Reading a nanobody interface one side chain at a time

Begin with a leucine on one of the target's strands. It lies in the middle of the binding site, with all three of the starting nanobody's binding loops (CDR1, CDR2 and CDR3) gathered around it. The target is a DUF4926 domain-containing protein from Rothia, possibly just one domain of it.

Target sequence: MQYSLLEVVQLQQDFPNLSLFRGSTGTIVDTYMAPHEAYEVEFCDDRGVTIALLTLRPEQLRSISNL

Starting nanobody: QVQLQESGGGLVQAGGSLRLSCAASERSSNIVLMGWFRQGPGKEREFAAAILLGSGRTYYADSVKGRFTISRDNDKNTVYLQMNSLKPDDTAVYYCAAVLPGETVIVGRSSDWKYWGQGTQVTVSS

Backbone model:
Amino acid sequence: MQYSLLEVVQLQQDFPNLSLFRGSTGTIVDTYMAPHEAYEVEFCDDRGVTIALLTLRPEQLRSISNL
Amino acid sequence: QVQLQESGGGLVQAGGSLRLSCAASERSSNIVLMGWFRQGPGKEREFAAAILLGSGRTYYADSVKGRFTISRDNDKNTVYLQMNSLKPDDTAVYYCAAVLPGETVIVGRSSDWKYWGQGTQVTVSS
Repeated sequence: MQYSLLEVVQLQQDFPNLSLFRGSTGTIVDTYMAPHEAYEVEFCDDRGVTIALLTLRPEQLRSISNL
Repeated sequence: QVQLQESGGGLVQAGGSLRLSCAASERSSNIVLMGWFRQGPGKEREFAAAILLGSGRTYYADSVKGRFTISRDNDKNTVYLQMNSLKPDDTAVYYCAAVLPGETVIVGRSSDWKYWGQGTQVTVSS
């Protein structure tokens, strides 16, 4: 698995209908192995009120690698 | 095709407790997220609680935090809503809903959820 649970990651593509864009940060909240490697990623607004969940493949993400 | 079956609704006195169940069909393996919405008389359907089936991460509406607990049973494809300290305002039809892989949702936005159960009535009396 390229990414771990609770890892903060960045989007590598835009989802304009969700107001999410390349560089938007999200958190890995679930991981999948089958049928292919994928991740459930949680994105929140600044107030933590609006929560989006997206199923994304590893190539749609990049690591921030900062703790 | 996901099929969802709610159970456990009924009549309960204020201050009481009730546990709802939602069983997903065997064709529903790989469900990502399950949750509960409710619709009171003359009101719009509103979010109550949700759980990610893999990690167990939970989400709650402010109106139910501390009183409702969502949980899952890994072996039965079932989620539960434990409702404590019930109030007359909790009276509603409670709907189970699900999200499949590849779908995108705003968790509290009912229009993003595509798979729904038939609903179960919860009535809280004085």

The structures and binding effects here, however plausible, are computed and not measured. Numbering runs sequentially along each chain, without an antibody scheme. Every swap is in the binder, and each mutant is built on and compared with the current lead, the best design so far.

We start with L33G, R57N and T104R. Binder Leu33 rests on that central leucine, target Leu53. Binder Arg57 touches target Val29 and forms a salt bridge with Glu42, while binder Thr104 meets target Leu18 and Leu54. Here is how it turns out: the mutant is predicted to bind far worse. No reliable pose emerges, so new contacts cannot be read. Lost packing, a lost salt bridge and a charge beside leucines could each contribute.

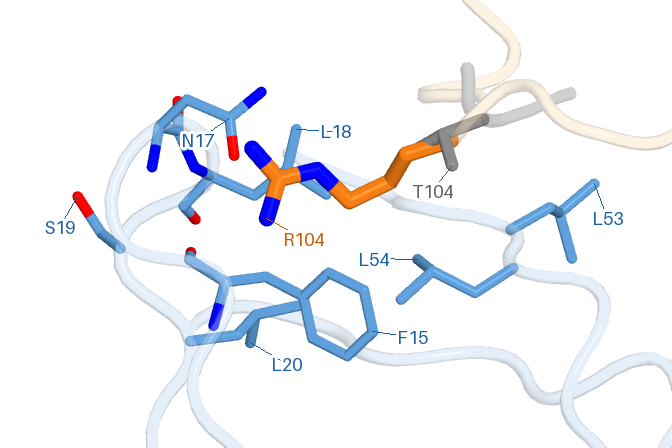
T104R laid onto the earlier pose near target Leu18 and Leu54, with the old side chain gray, the new one orange and target residues blue. Dashes in these pictures mark polar contacts in a single prediction; a bond that most other predictions lack is treated as absent in the text.

Next come L52T, L53K and G102L. Binder Leu52 lies against target Val29, the binder's own Leu53 has no lasting contact, and its Gly102 backbone hydrogen-bonds to target Thr55. The computed verdict is strongly destabilizing for binding. The placement becomes uncertain. Threonine may cover the valine poorly, or the loop may need glycine's flexibility.

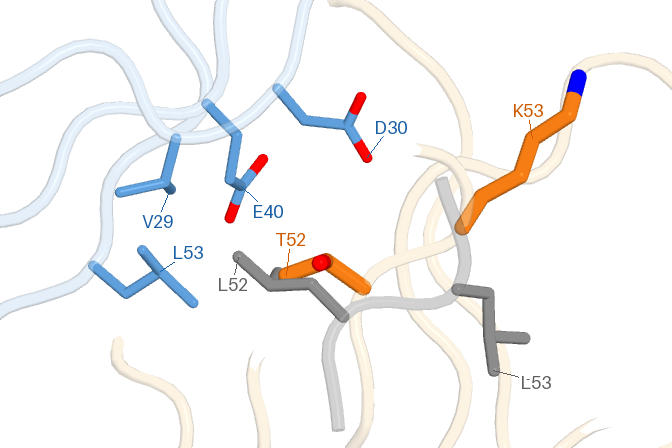
L52T and L53K, with target Val29, Asp30 and Glu40.

L52Y and V105L change the Val29 contact and binder Val105, which touches target Leu53 and pairs with it backbone to backbone. After these swaps, the binder is expected to show a large loss in affinity, and its pose is unresolved. Tyrosine may crowd the site, and leucine favors strand geometry less than valine does.

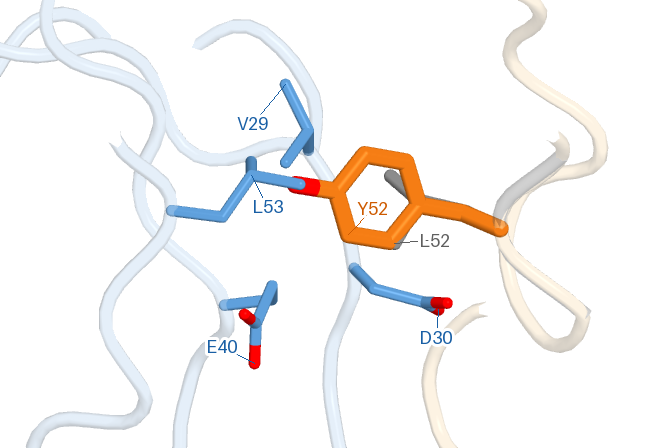
L52Y laid onto the earlier pose, near target Val29 and Glu40.

V32I lengthens a CDR1 side chain that touches target Tyr32 and Glu40. Built into the current lead, it is predicted to leave binding about the same. Isoleucine keeps the Tyr32 contact but loses Glu40, so the extra carbon seems to buy nothing. The starting design stays in place.

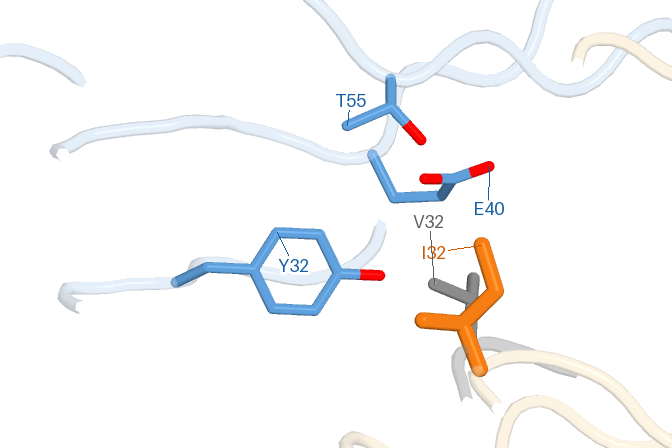
V32I, with target Tyr32, Glu40 and Thr55.

Consider G54H with I106Y. The backbone of binder Gly54 hydrogen-bonds to target Asp30, and binder Ile106 sits against target Thr50 and Ala52. This mutant, by prediction, binds far worse. There is no trustworthy complex to inspect, though both swaps add rings where space may be short.

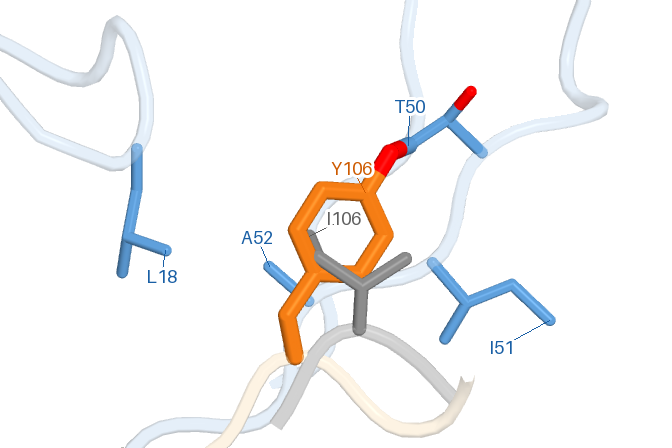
I106Y, with target Leu18, Thr50 and Ala52.

L52R and Y59F alter the leucine on target Val29 and binder Tyr59, which hydrogen-bonds to target Glu42 and packs against it, Ile51 and Leu53. The modelled effect on binding is severely destabilizing, with no settled pose. Phenylalanine lacks the hydroxyl for that hydrogen bond, and arginine brings charge to a nonpolar contact; either could be responsible.

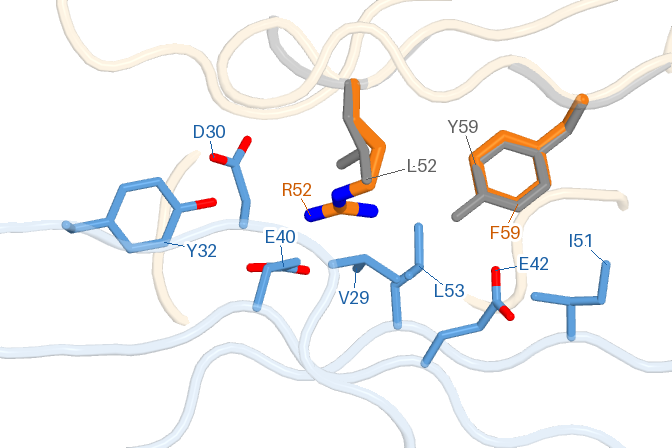
L52R and Y59F laid onto the earlier pose, near target Val29, Glu42 and Ile51.

Now V32I returns with T104I. Binder Val32 touches target Tyr32 and Glu40, and binder Thr104 touches target Leu18 and Leu54. With both swaps, we expect a gain in affinity over the current lead. Binder Ile32 keeps only Tyr32, while Ile104 meets the same two leucines. Since V32I alone is neutral, the gain probably comes from T104I, which replaces a polar hydroxyl with hydrocarbon against a greasy patch. Both swaps carry forward.

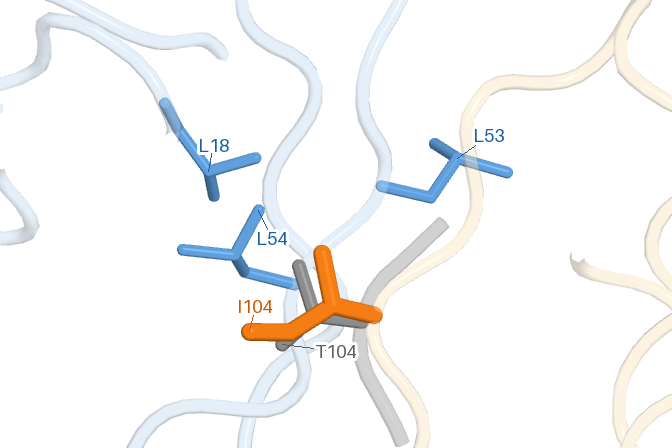
T104I, with target Leu18, Leu53 and Leu54.

G54D, R57L and I106E change the glycine bonded to target Asp30, the arginine paired with target Glu42 and the isoleucine on target Thr50 and Ala52. Introduced together, they are predicted to loosen binding greatly. No dependable pose remains. The binder turns more negative opposite an acidic surface, so repulsion is a reasonable suspect.

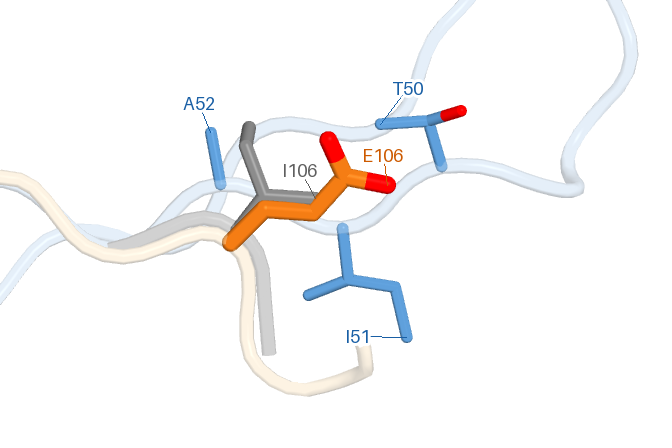
I106E laid onto the earlier pose, near target Thr50, Ile51 and Ala52.

L52G, on its own, removes the side chain that covers target Val29. The prediction is that this mutant binds far worse. Its placement is uncertain, but here the effect belongs to a single swap. The leucine probably supplies needed packing, holds CDR2 in shape, or both.

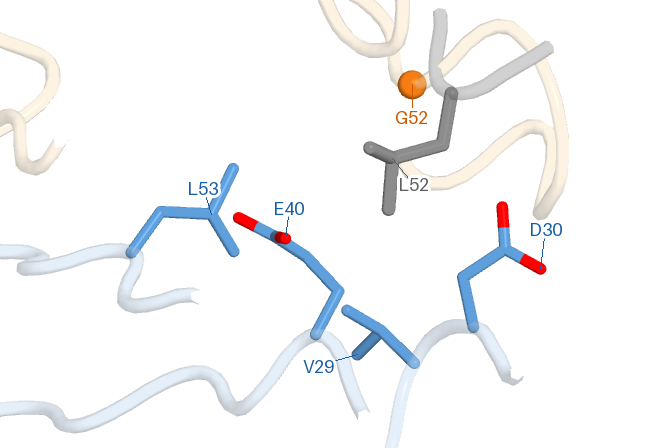
L52G, with target Val29, Asp30 and Glu40.

G54Y and V107T involve the glycine at target Asp30 and binder Val107, which pairs its backbone with target Ile51 and touches both Ile51 and Leu53. For binding, the computed verdict is heavily destabilizing, and no clear pose is found. Threonine keeps valine's shape but puts a hydroxyl in a nonpolar spot, while tyrosine may not fit where glycine sits.

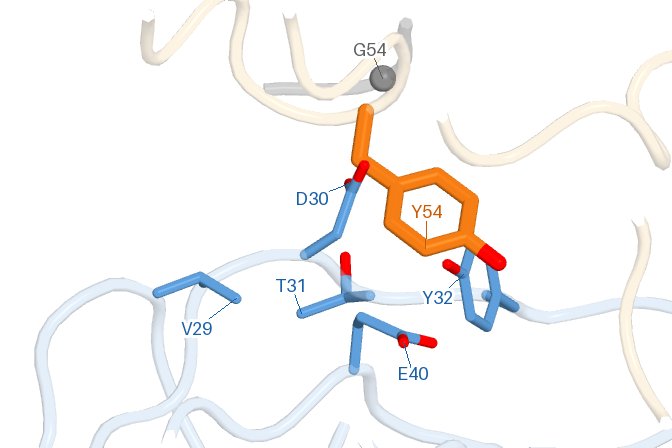
G54Y laid onto the earlier pose, near target Val29, Asp30 and Tyr32.

Take S28A, L100K and P101L. Binder Ser28 and Leu100 make no persistent target contact, and binder Pro101 only grazes target Thr55. After these swaps, the binder shows a large predicted gain in affinity. Binder Leu101 now lies against target Tyr32 and Thr55, while Ala28 and Lys100 still hold no steady contact. The new packing is a plausible cause, but loop shape or lysine's charge near an acidic target may also help, and no swap is isolated. All three join the current lead.

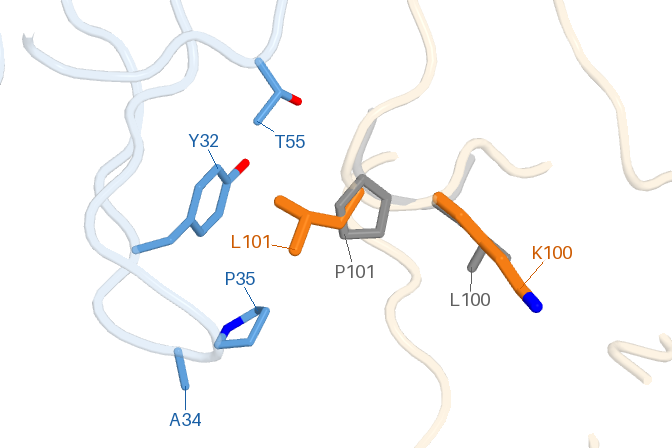
P101L and L100K, with target Tyr32, Pro35 and Thr55.

L52M, S55E and I106W follow. Binder Leu52 covers target Val29, and binder Ser55 hydrogen-bonds to the Val29 backbone and, through its own backbone, to Asp30. Binder Ile106 now touches target Leu18 as well as Thr50 and Ala52. Placed in the current lead, these swaps are expected to weaken binding sharply. The pose is left undefined. Glutamate beside the target's aspartate and tryptophan's bulk are both possible problems.

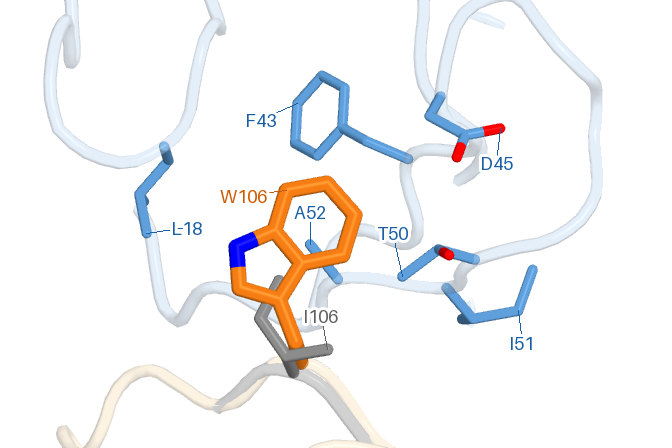
I106W, with target Leu18, Thr50 and Ala52.

L33I, G54D and Y59T replace the leucine on target Leu53, the glycine at target Asp30 and the tyrosine spanning target Glu42, Ile51 and Leu53. The result is a mutant predicted to bind far worse, without a credible pose. Threonine is probably too short to do tyrosine's work, and aspartate may repel Asp30.

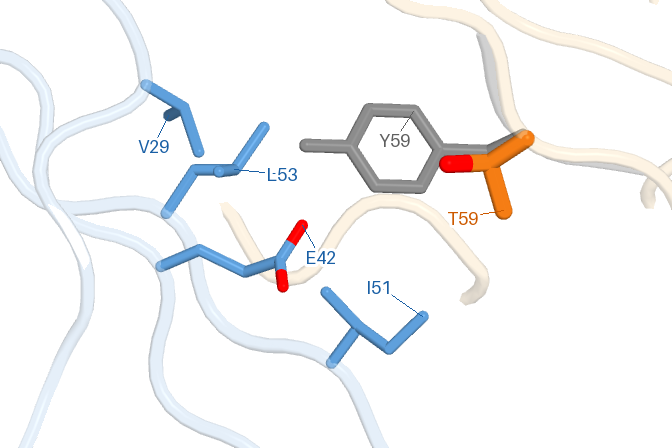
Y59T laid onto the earlier pose, near target Glu42, Ile51 and Leu53.

I32G, S55R and G102R change the binder's contact with target Tyr32, its serine bonded to target Val29 and Asp30, and its glycine bonded to target Thr55. They are modelled as strongly destabilizing for binding. The complex is too uncertain to read. Evidently added positive charge does not guarantee a gain, perhaps because arginine is too large for these positions.

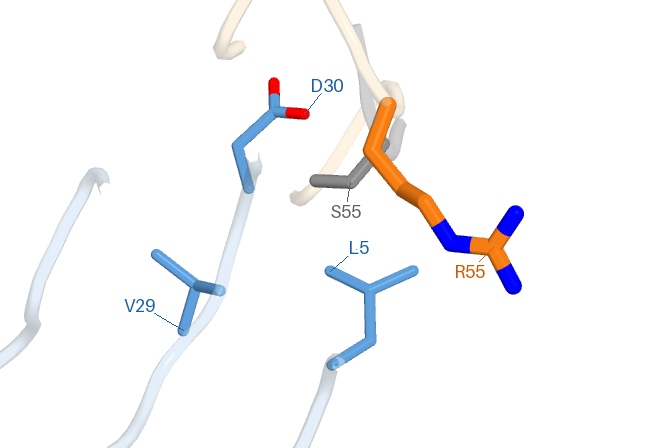
S55R, with target Leu5, Val29 and Asp30.

Y59R and L101H alter the tyrosine bonded to target Glu42 and the leucine on target Tyr32 and Thr55. Afterward, expected affinity falls far below that of the current lead, and no firm pose appears. Arginine could in principle pair with the glutamate but may replace the ring's packing poorly, and histidine is more polar than leucine.

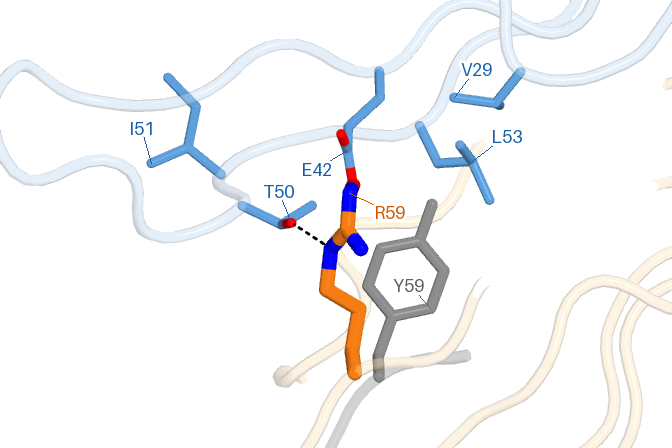
Y59R, with target Glu42, Ile51 and Leu53.

S55D, Y59F and I106V are modest changes in size, at the serine on target Val29 and Asp30, the tyrosine on target Glu42 and the isoleucine on target Leu18, Thr50 and Ala52. Engineered into the current lead, they loosen predicted binding greatly. The binder cannot be placed reliably. Losing two hydrogen-bonding hydroxyls may matter, as may the new acid or the shorter valine.

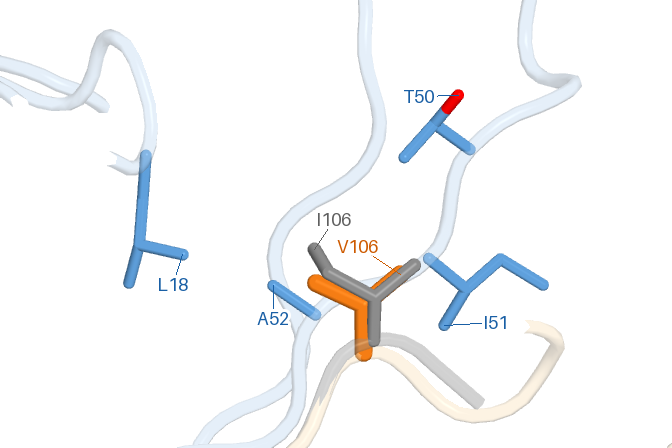
I106V laid onto the earlier pose, near target Leu18, Thr50 and Ala52.

L33R, G54L and L101M change the residues meeting target Leu53, target Asp30, and target Tyr32 and Thr55, respectively. In the prediction, this mutant binds far worse and has no convincing pose. Arginine against the central leucine is one suspect. Another is the loss of binder Gly54, which may adopt backbone angles that other residues resist.

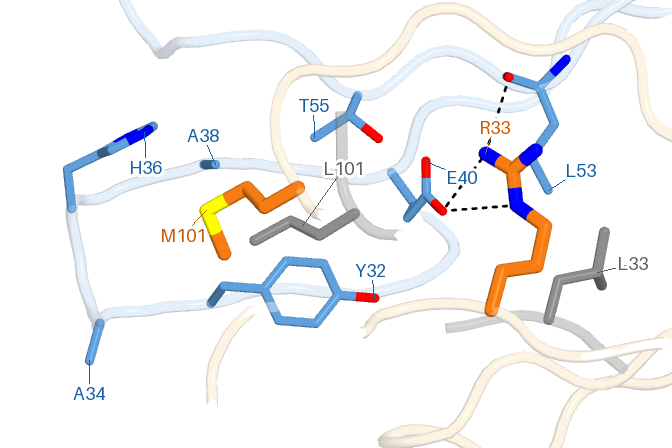
L101M and L33R, with target Tyr32, Leu53 and Thr55.

L52F puts a ring in place of the leucine on target Val29. The predicted verdict is severely destabilizing for binding, again with an unresolved pose. Phenylalanine is hydrophobic, so greasiness is not enough. Taken with L52G, this suggests that the position needs leucine's particular size and shape.

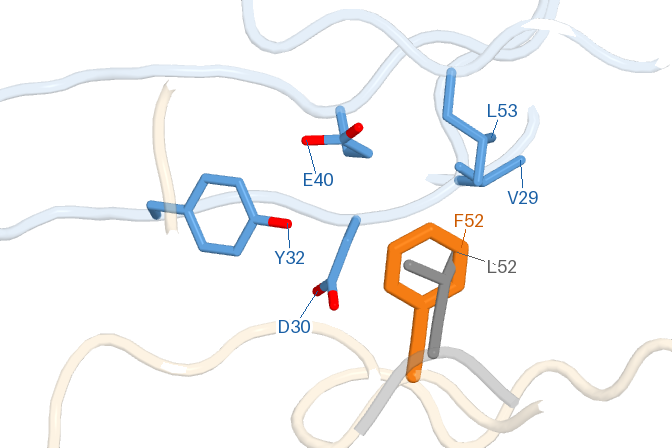
L52F, with target Val29, Tyr32 and Glu40.

L101F makes the same substitution at the leucine on target Tyr32 and Thr55. After it, the binder is expected to gain affinity over the current lead. The ring keeps both contacts and reaches target Pro35, His36 and Ala38; elsewhere, binder Ser55 now also packs against target Asp30. There appears to be room here for a broad, flat side chain to bury more surface. The swap is kept.

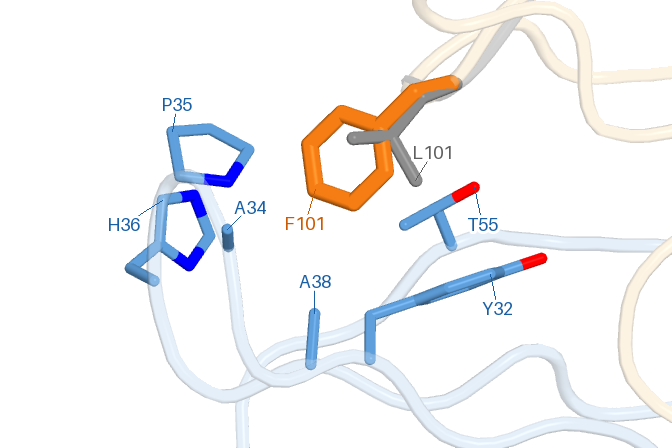
L101F, with target Tyr32, Pro35, His36, Ala38 and Thr55.

This mutant is the best design overall. It differs from the start by S28A, V32I, L100K, P101F and T104I, has a confidently modelled interface, and is predicted to bind far better.

Final nanobody: QVQLQESGGGLVQAGGSLRLSCAASERASNIILMGWFRQGPGKEREFAAAILLGSGRTYYADSVKGRFTISRDNDKNTVYLQMNSLKPDDTAVYYCAAVKFGEIVIVGRSSDWKYWGQGTQVTVSS

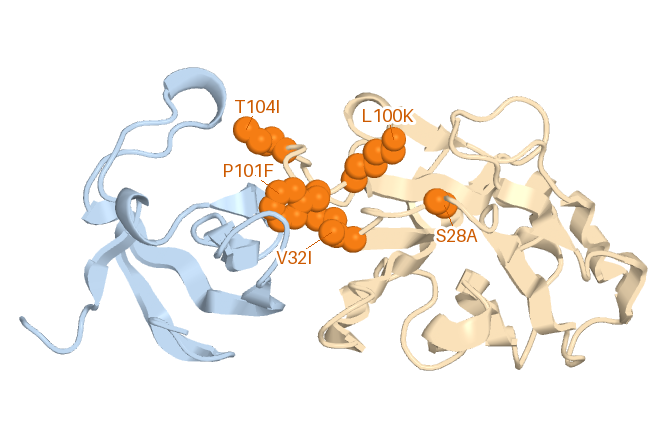
The whole final complex, with the target pale blue, the binder pale orange and side chains that differ from the start as orange spheres.

What does this target want? In CDR3, the predictions favor an aromatic ring at binder position 101, against target Tyr32 and the loop holding Pro35 and His36, and a branched nonpolar side chain at 104, against target Leu18 and Leu54. Binder Val105 and Val107 pair with the target's strand at Leu53 and Ile51, with Ile106 packed between them and Gly102 bonded to target Thr55. In CDR1, binder Leu33 covers target Leu53, and position 32 takes valine or isoleucine.

In CDR2, the predictions favor keeping what is there: Leu52 on target Val29, Gly54 and Ser55 at target Asp30, and Arg57 and Tyr59 at target Glu42. The clearest thing to avoid is trading binder Leu52 for glycine or a ring. They also argue against acids facing the target's acids, charges on its nonpolar patches and bulk at the binder's contacting glycines, though those warnings are less certain because the swaps come only in combinations.